Side-chain substitutions in a minibinder against a Bacillota nucleotidyltransferase domain-containing protein

The binder covers a mixed surface on its target, a nucleotidyltransferase domain-containing protein from Bacillota. One part offers aromatic side chains and exposed backbone, edged by glutamates, while the other is a stretch of strands and loops rich in aspartate. The binder, 82 residues long, meets this surface with two helices, the second making most of the contacts.

Target sequence: MNYQNVITEEKIREAVNRIVEKTNPQKIIIFGSYAVDDFDKYSDLDLLIVKETDLPSHRRGRKILKELRGLKLPVDIVVYTPKEIKEWKEEKHSFISKILTEGKVIYDREEEEINTTMV

Starting binder sequence: SEKIRRLREELRKKFGQELKTLIEQQAELYNRHLEKYKKAKGEEEKEEAAYAMNMVLDDAYHLAKQIVKRARRAFNRVADLQ

Predicted complex (target, then binder):
Amino acid sequence: MNYQNVITEEKIREAVNRIVEKTNPQKIIIFGSYAVDDFDKYSDLDLLIVKETDLPSHRRGRKILKELRGLKLPVDIVVYTPKEIKEWKEEKHSFISKILTEGKVIYDREEEEINTTMV
Amino acid sequence: SEKIRRLREELRKKFGQELKTLIEQQAELYNRHLEKYKKAKGEEEKEEAAYAMNMVLDDAYHLAKQIVKRARRAFNRVADLQ
């Protein structure tokens, strides 16, 4: 793993493409340092994946991380269902509310478009 | 140097306050759903409150993780000044 390079748009697009193709999410949202343009060579790529799942919350990210093996990409994955997003988006100070306010949508299934130019 | 010590102290105060605020907010939210759980009259209402309590715990974990990530980056930047 190369600590000394920031994550490029090309690598972000590649990761998003794999997630979309393998898991068919409703949305992918970048949050954290890359969403607010305050990243450096040590920053992880933080992704919120909105998708249907019956898995308990602590198992959801590992399954998606398997699809990113080989990219050597420091990424953190958080997964919430569309229902969880809808129910918690209005909860002041919640993680979901914060991500929806500060994050950047980079994939939306209804638009079928990947937008990494915001990184 | 003395400037570096002052910067680190400021960072400790900043992130310490963020963690304290997080704990207070999440405890209040958790207790709100705990009261709903205690007052639930049916299994469906009880399961809904329990689900919400688990969501608050997940929320706190993710928020805390983000605070720690920002803190480590801030402390690394100060260390790089040497």

All structures and changes in binding described here are computed predictions, and none is measured. Each candidate makes one substitution in the current lead, the best design up to that point.

1. Problem: What is the effect of asparagine in place of His62, which rests against the target's Val78 and Phe95 from binder helix 2? Solution: The substitution is predicted to be neutral, and the starting design remains the lead. Asn62 keeps Phe95 but loses Val78, which suggests that the Val78 contact contributes little.

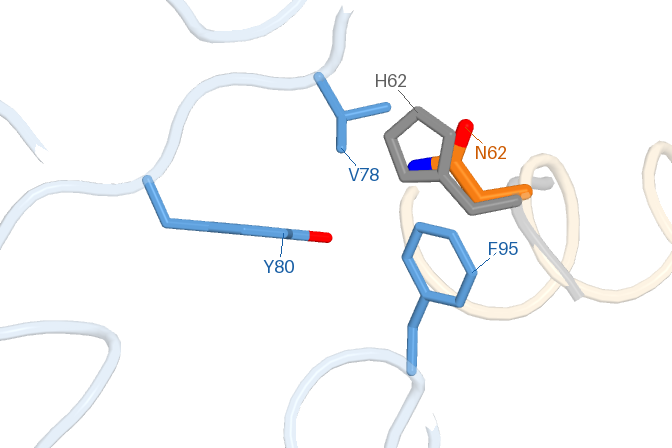
Asparagine (orange) in place of His62 (gray), with the target's Val78, Tyr80 and Phe95 in blue. Dashes in these pictures mark polar contacts in a single prediction; the text goes by what most predictions agree on, which may be fewer bonds.

2. Problem: Leu29, on helix 1, touches the target's Glu91. How does isoleucine fare in its place? Solution: It comes out ahead in the prediction and joins the lead. Ile29 keeps Glu91 and also reaches the target's Trp88. Its different branching probably fits the indole ring better, although a distant salt bridge from binder Arg77 to target Asp40 drops out of this model.

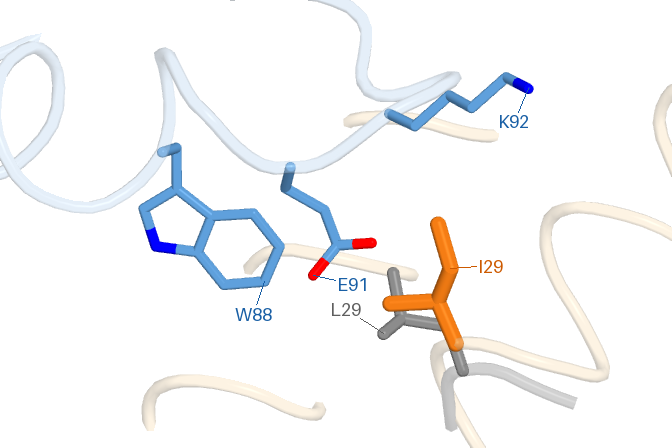
Isoleucine in place of Leu29, with the target's Trp88, Glu91 and Lys92.

3. Problem: What follows from glutamate in place of Met55, a helix 2 residue lying against the target's Tyr80, Glu84 and Trp88? Solution: The calculation shows no clear preference, so methionine stays. Glu55 retains only the Trp88 packing and brings its negative charge near Glu84. New contacts elsewhere, including a salt bridge from binder Arg72 to target Asp40, may offset that cost.

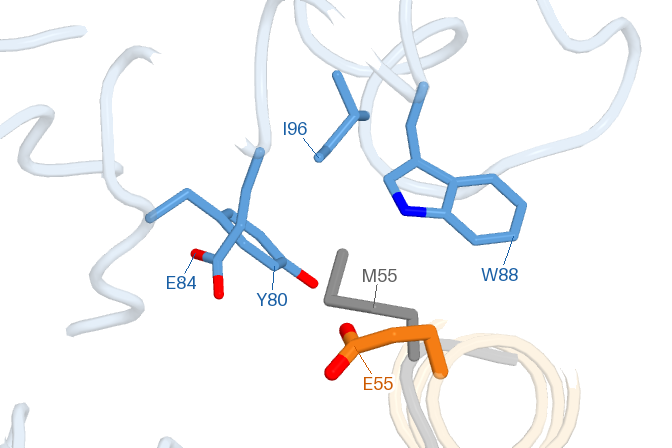
Glutamate in place of Met55, with the target's Tyr80, Glu84, Trp88 and Ile96.

4. Problem: His33, on helix 1, only grazes the target's Trp88. What does arginine do in its place? Solution: The candidate comes out level in the prediction and is set aside. Arg33 lies against Trp88 and forms salt bridges with the target's Glu87 and Glu91. These may barely repay the cost of stripping water from the charges and ordering a flexible side chain.

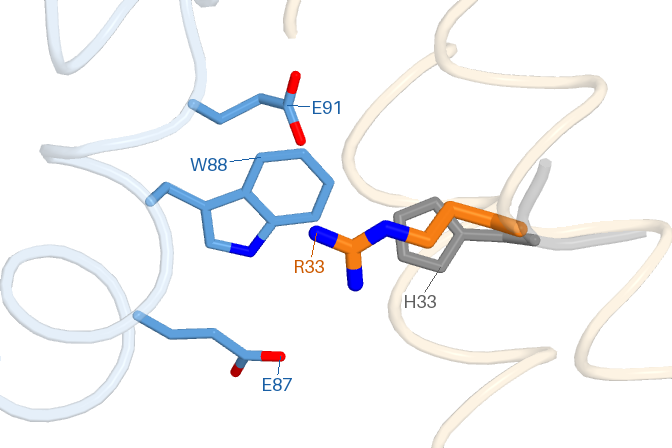
Arginine in place of His33, with the target's Glu87, Trp88 and Glu91.

5. Problem: What happens with glutamine in place of Leu63, which contacts the target's Phe95 and Lys98 from helix 2? Solution: The modelled interface improves, and Gln63 is carried forward. It still touches Phe95 and adds hydrogen bonds to the target's Lys98 and His93 backbone. Binder Asp58 and Gln66 also gain hydrogen bonds, to target Tyr80 and Asp46 respectively. The benefit probably comes from adding polar bonds while preserving the packing.

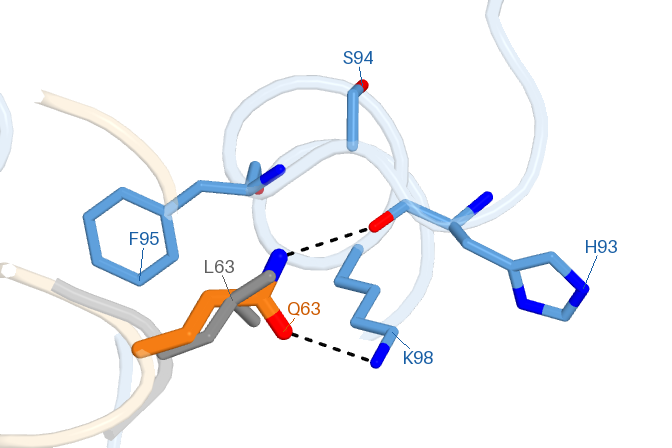
Glutamine in place of Leu63, with the target's His93, Ser94, Phe95 and Lys98.

6. Problem: Arg32, on helix 1, forms a salt bridge with the target's Glu91. How does proline fare in its place? Solution: It is disfavored by the calculation, and arginine stays. Pro32 makes no lasting contact with the target, and binder Ala52 loses its contact with target Trp88. Proline lacks the backbone NH that a helix needs, so distortion may matter more than the missing salt bridge.

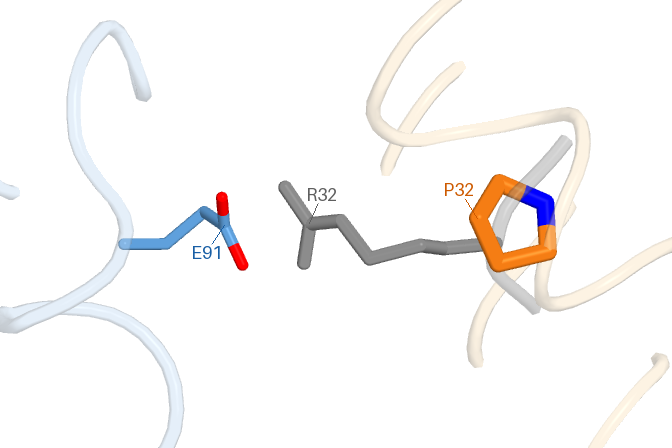
Proline in place of Arg32, with the target's Glu91.

7. Problem: What comes of leucine in place of Asn76, which touches the target's Tyr42 from late in helix 2? Solution: The prediction is essentially unchanged, and the current lead stands. Leu76 meets the same ring, as binder Asp80 now does too, so extra hydrophobic surface here appears to offer little.

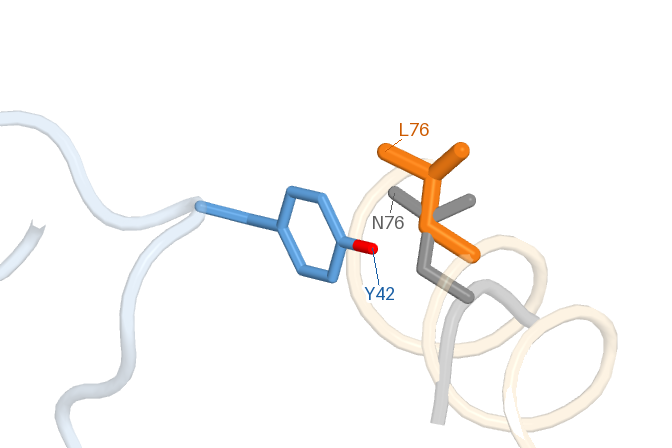
Leucine in place of Asn76, with the target's Tyr42.

8. Problem: Binder Gln63 touches the target's Phe95 and hydrogen-bonds to Lys98 and the His93 backbone. What does asparagine do in its place? Solution: It comes out far behind in the prediction, so glutamine is kept. Asn63 retains all these partners, so its own contacts do not explain the drop. The shorter side chain may force the helix to shift, which would fit binder Gln66 losing target Asp46 and Phe95, and binder Ala52 losing target Trp88.

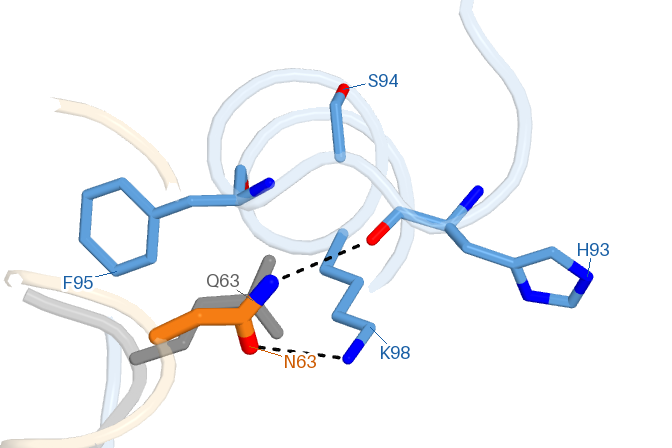
Asparagine in place of Gln63, with the target's His93, Ser94, Phe95 and Lys98.

9. Problem: Asp59, on helix 2, contacts the target's Ser94 and Phe95 and hydrogen-bonds to the Phe95 backbone. What is the effect of glutamine in its place? Solution: The substitution is predicted to be beneficial and enters the lead. Gln59 bonds to the backbone of target Phe95 and Ile96 and nestles against both residues and Trp88. A longer, uncharged side chain likely suits this largely nonpolar site, outweighing losses that include the bond from binder Gln63 to target Lys98.

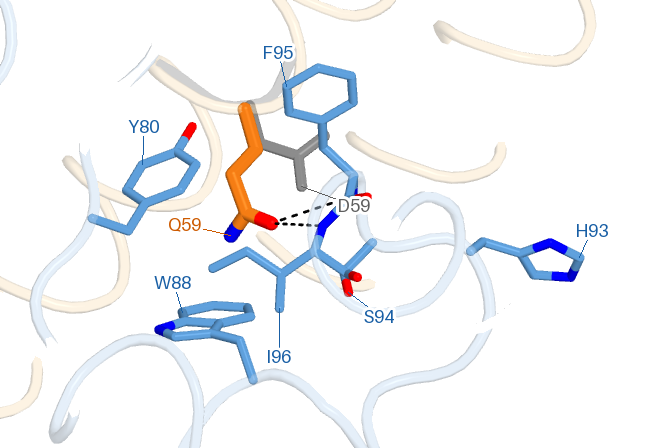
Glutamine in place of Asp59, with the target's Tyr80, Trp88, His93, Ser94, Phe95 and Ile96.

10. Problem: What happens with asparagine in place of Arg77, which forms a salt bridge from helix 2 to the target's Asp40? Solution: The modelled interface is about as good as before, and arginine stays. Asn77 hydrogen-bonds to Asp40 and touches target Tyr42. Binder Arg73 takes over the salt bridge, which probably compensates.

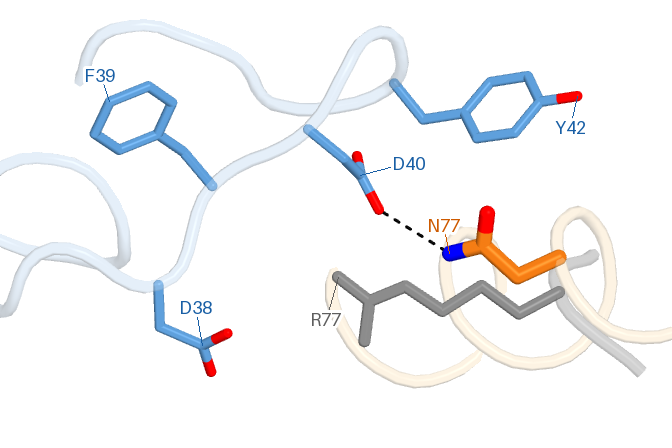
Asparagine in place of Arg77, with the target's Asp38, Phe39, Asp40 and Tyr42.

11. Problem: Arg73, on helix 2, hydrogen-bonds to the target's Asp38 backbone and leans on Asp40. How does aspartate fare in its place? Solution: The charge reversal is predicted to be neutral and is not adopted. Asp73 loses the hydrogen bond, sits near the like-charged Asp40 and touches target Tyr42. Water around this end of the interface may soften the repulsion.

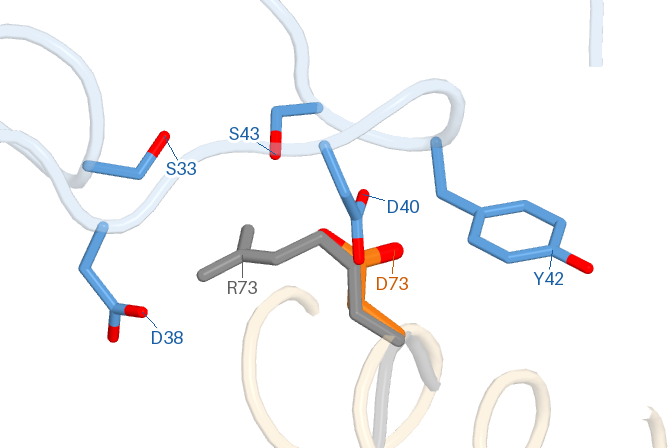
Aspartate in place of Arg73, with the target's Ser33, Asp38, Asp40, Tyr42 and Ser43.

12. Problem: What follows from histidine in place of Tyr51, a helix 2 residue that touches and hydrogen-bonds to the target's Glu84? Solution: The calculation favors neither, so tyrosine remains. His51 hardly reaches Glu84, suggesting that this bond is dispensable, though a new salt bridge from binder Arg73 to target Asp40 could mask a loss.

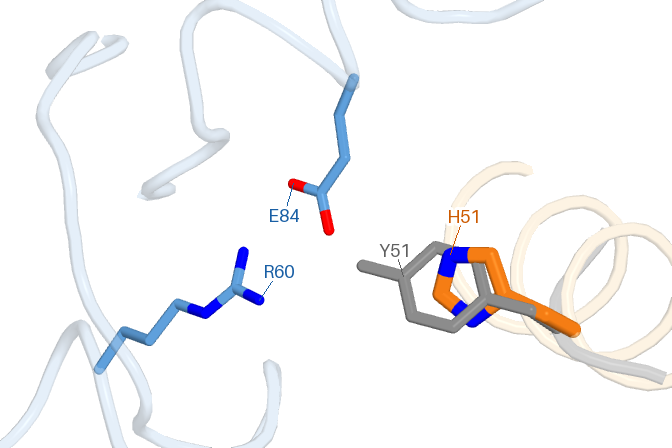
Histidine in place of Tyr51, with the target's Arg60 and Glu84.

13. Problem: What does leucine do in place of Arg32, the helix 1 salt-bridge partner of the target's Glu91? Solution: It draws level in the prediction, leaving the current lead unchanged. Leu32 has no stable target contact, and binder Gln25 loses its hydrogen bond to target His93. Since helix-friendly leucine gives up the salt bridge without clear cost, the proline penalty probably arises in the backbone.

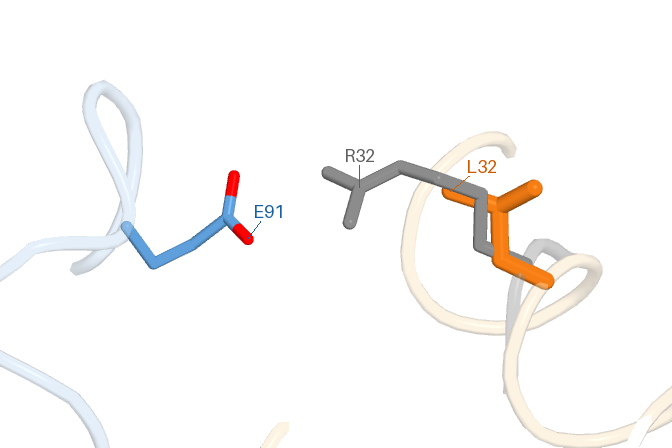
Leucine in place of Arg32, with the target's Glu91.

14. Problem: Binder Gln59 sits against the target's Trp88, Phe95 and Ile96, bonding to the backbone of Phe95 and Ile96. What happens with tyrosine in its place? Solution: The modelled interface deteriorates sharply, and glutamine is retained. Tyr59 touches the same residues plus target Tyr80 and Ser94, but the backbone hydrogen bonds vanish. The bulky ring likely covers those polar groups without satisfying them.

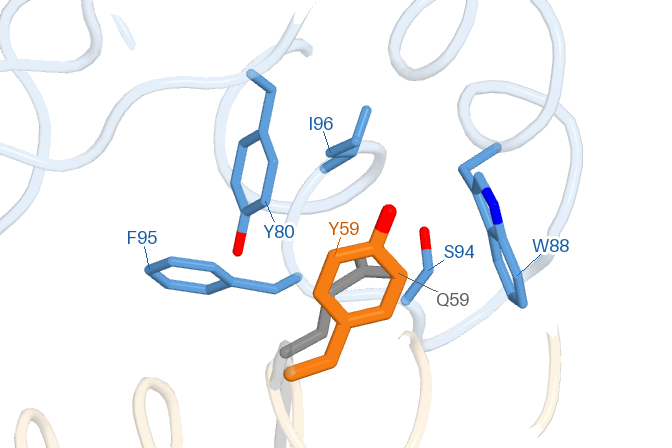
Tyrosine in place of Gln59, with the target's Tyr80, Trp88, Ser94, Phe95 and Ile96.

15. Problem: What comes of tryptophan in place of Gln63, which in the current lead touches the target's Phe95 and bonds to the His93 backbone? Solution: The substitution is predicted to be neutral, and glutamine stays. Trp63 loses the hydrogen bond but spreads over the target's His93, Ser94, Phe95 and Lys98. Broader packing apparently makes up for the bond at this position.

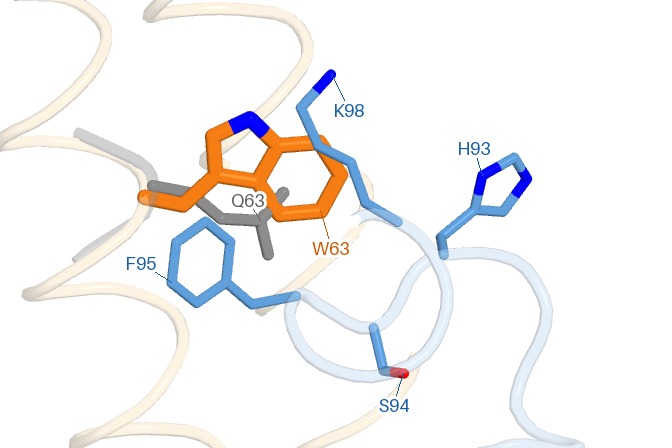
Tryptophan in place of Gln63, with the target's His93, Ser94, Phe95 and Lys98.

16. Problem: How does valine fare in place of His62, the helix 2 neighbor of the target's Val78 and Phe95? Solution: The calculation rates the two about equally, so histidine is kept. Val62 holds both contacts and adds target Phe31. Together with the asparagine result, this suggests a position that accepts smaller side chains, whether polar or nonpolar.

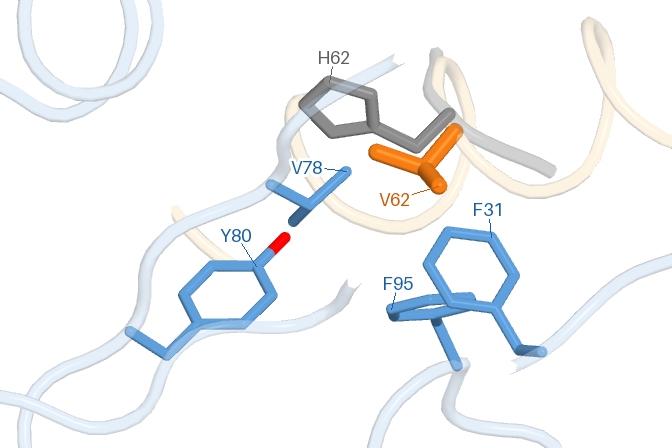
Valine in place of His62, with the target's Phe31, Val78, Tyr80 and Phe95.

The best design overall carries isoleucine in place of Leu29, glutamine in place of Asp59 and glutamine in place of Leu63. It comes out far ahead of the start in the prediction, and its interface is modelled with confidence.

Final binder sequence: SEKIRRLREELRKKFGQELKTLIEQQAEIYNRHLEKYKKAKGEEEKEEAAYAMNMVLDQAYHQAKQIVKRARRAFNRVADLQ

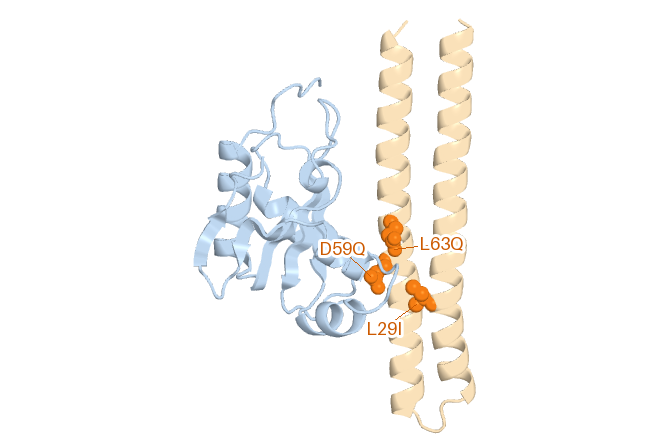
The whole final complex, with the target in pale blue, the binder in pale orange and the side chains that differ from the start as orange spheres.

The predictions favor a binder that fits closely around the target's Trp88 and its segment from His93 to Ile96. At binder position 59 they prefer glutamine, whose slender, uncharged side chain reaches the target backbone. Position 63 does best with glutamine, which combines reach with a backbone hydrogen bond, or with the broad packing of tryptophan. At position 29, isoleucine is preferred to leucine, probably for its contact with Trp88.

Positions 32, 33, 51, 55, 62, 73, 76 and 77 each accept at least one other side chain with little predicted effect, even when a salt bridge is gained or lost. Binder Lys65 pairs with target Asp76, and binder Lys69 with target Asp44, Asp46 and Asp76, so positive charge looks suitable there, although no candidate tests it. The choices the predictions weigh against are proline within the helix at 32, aspartate or especially tyrosine at 59, and leucine or especially the short asparagine at 63.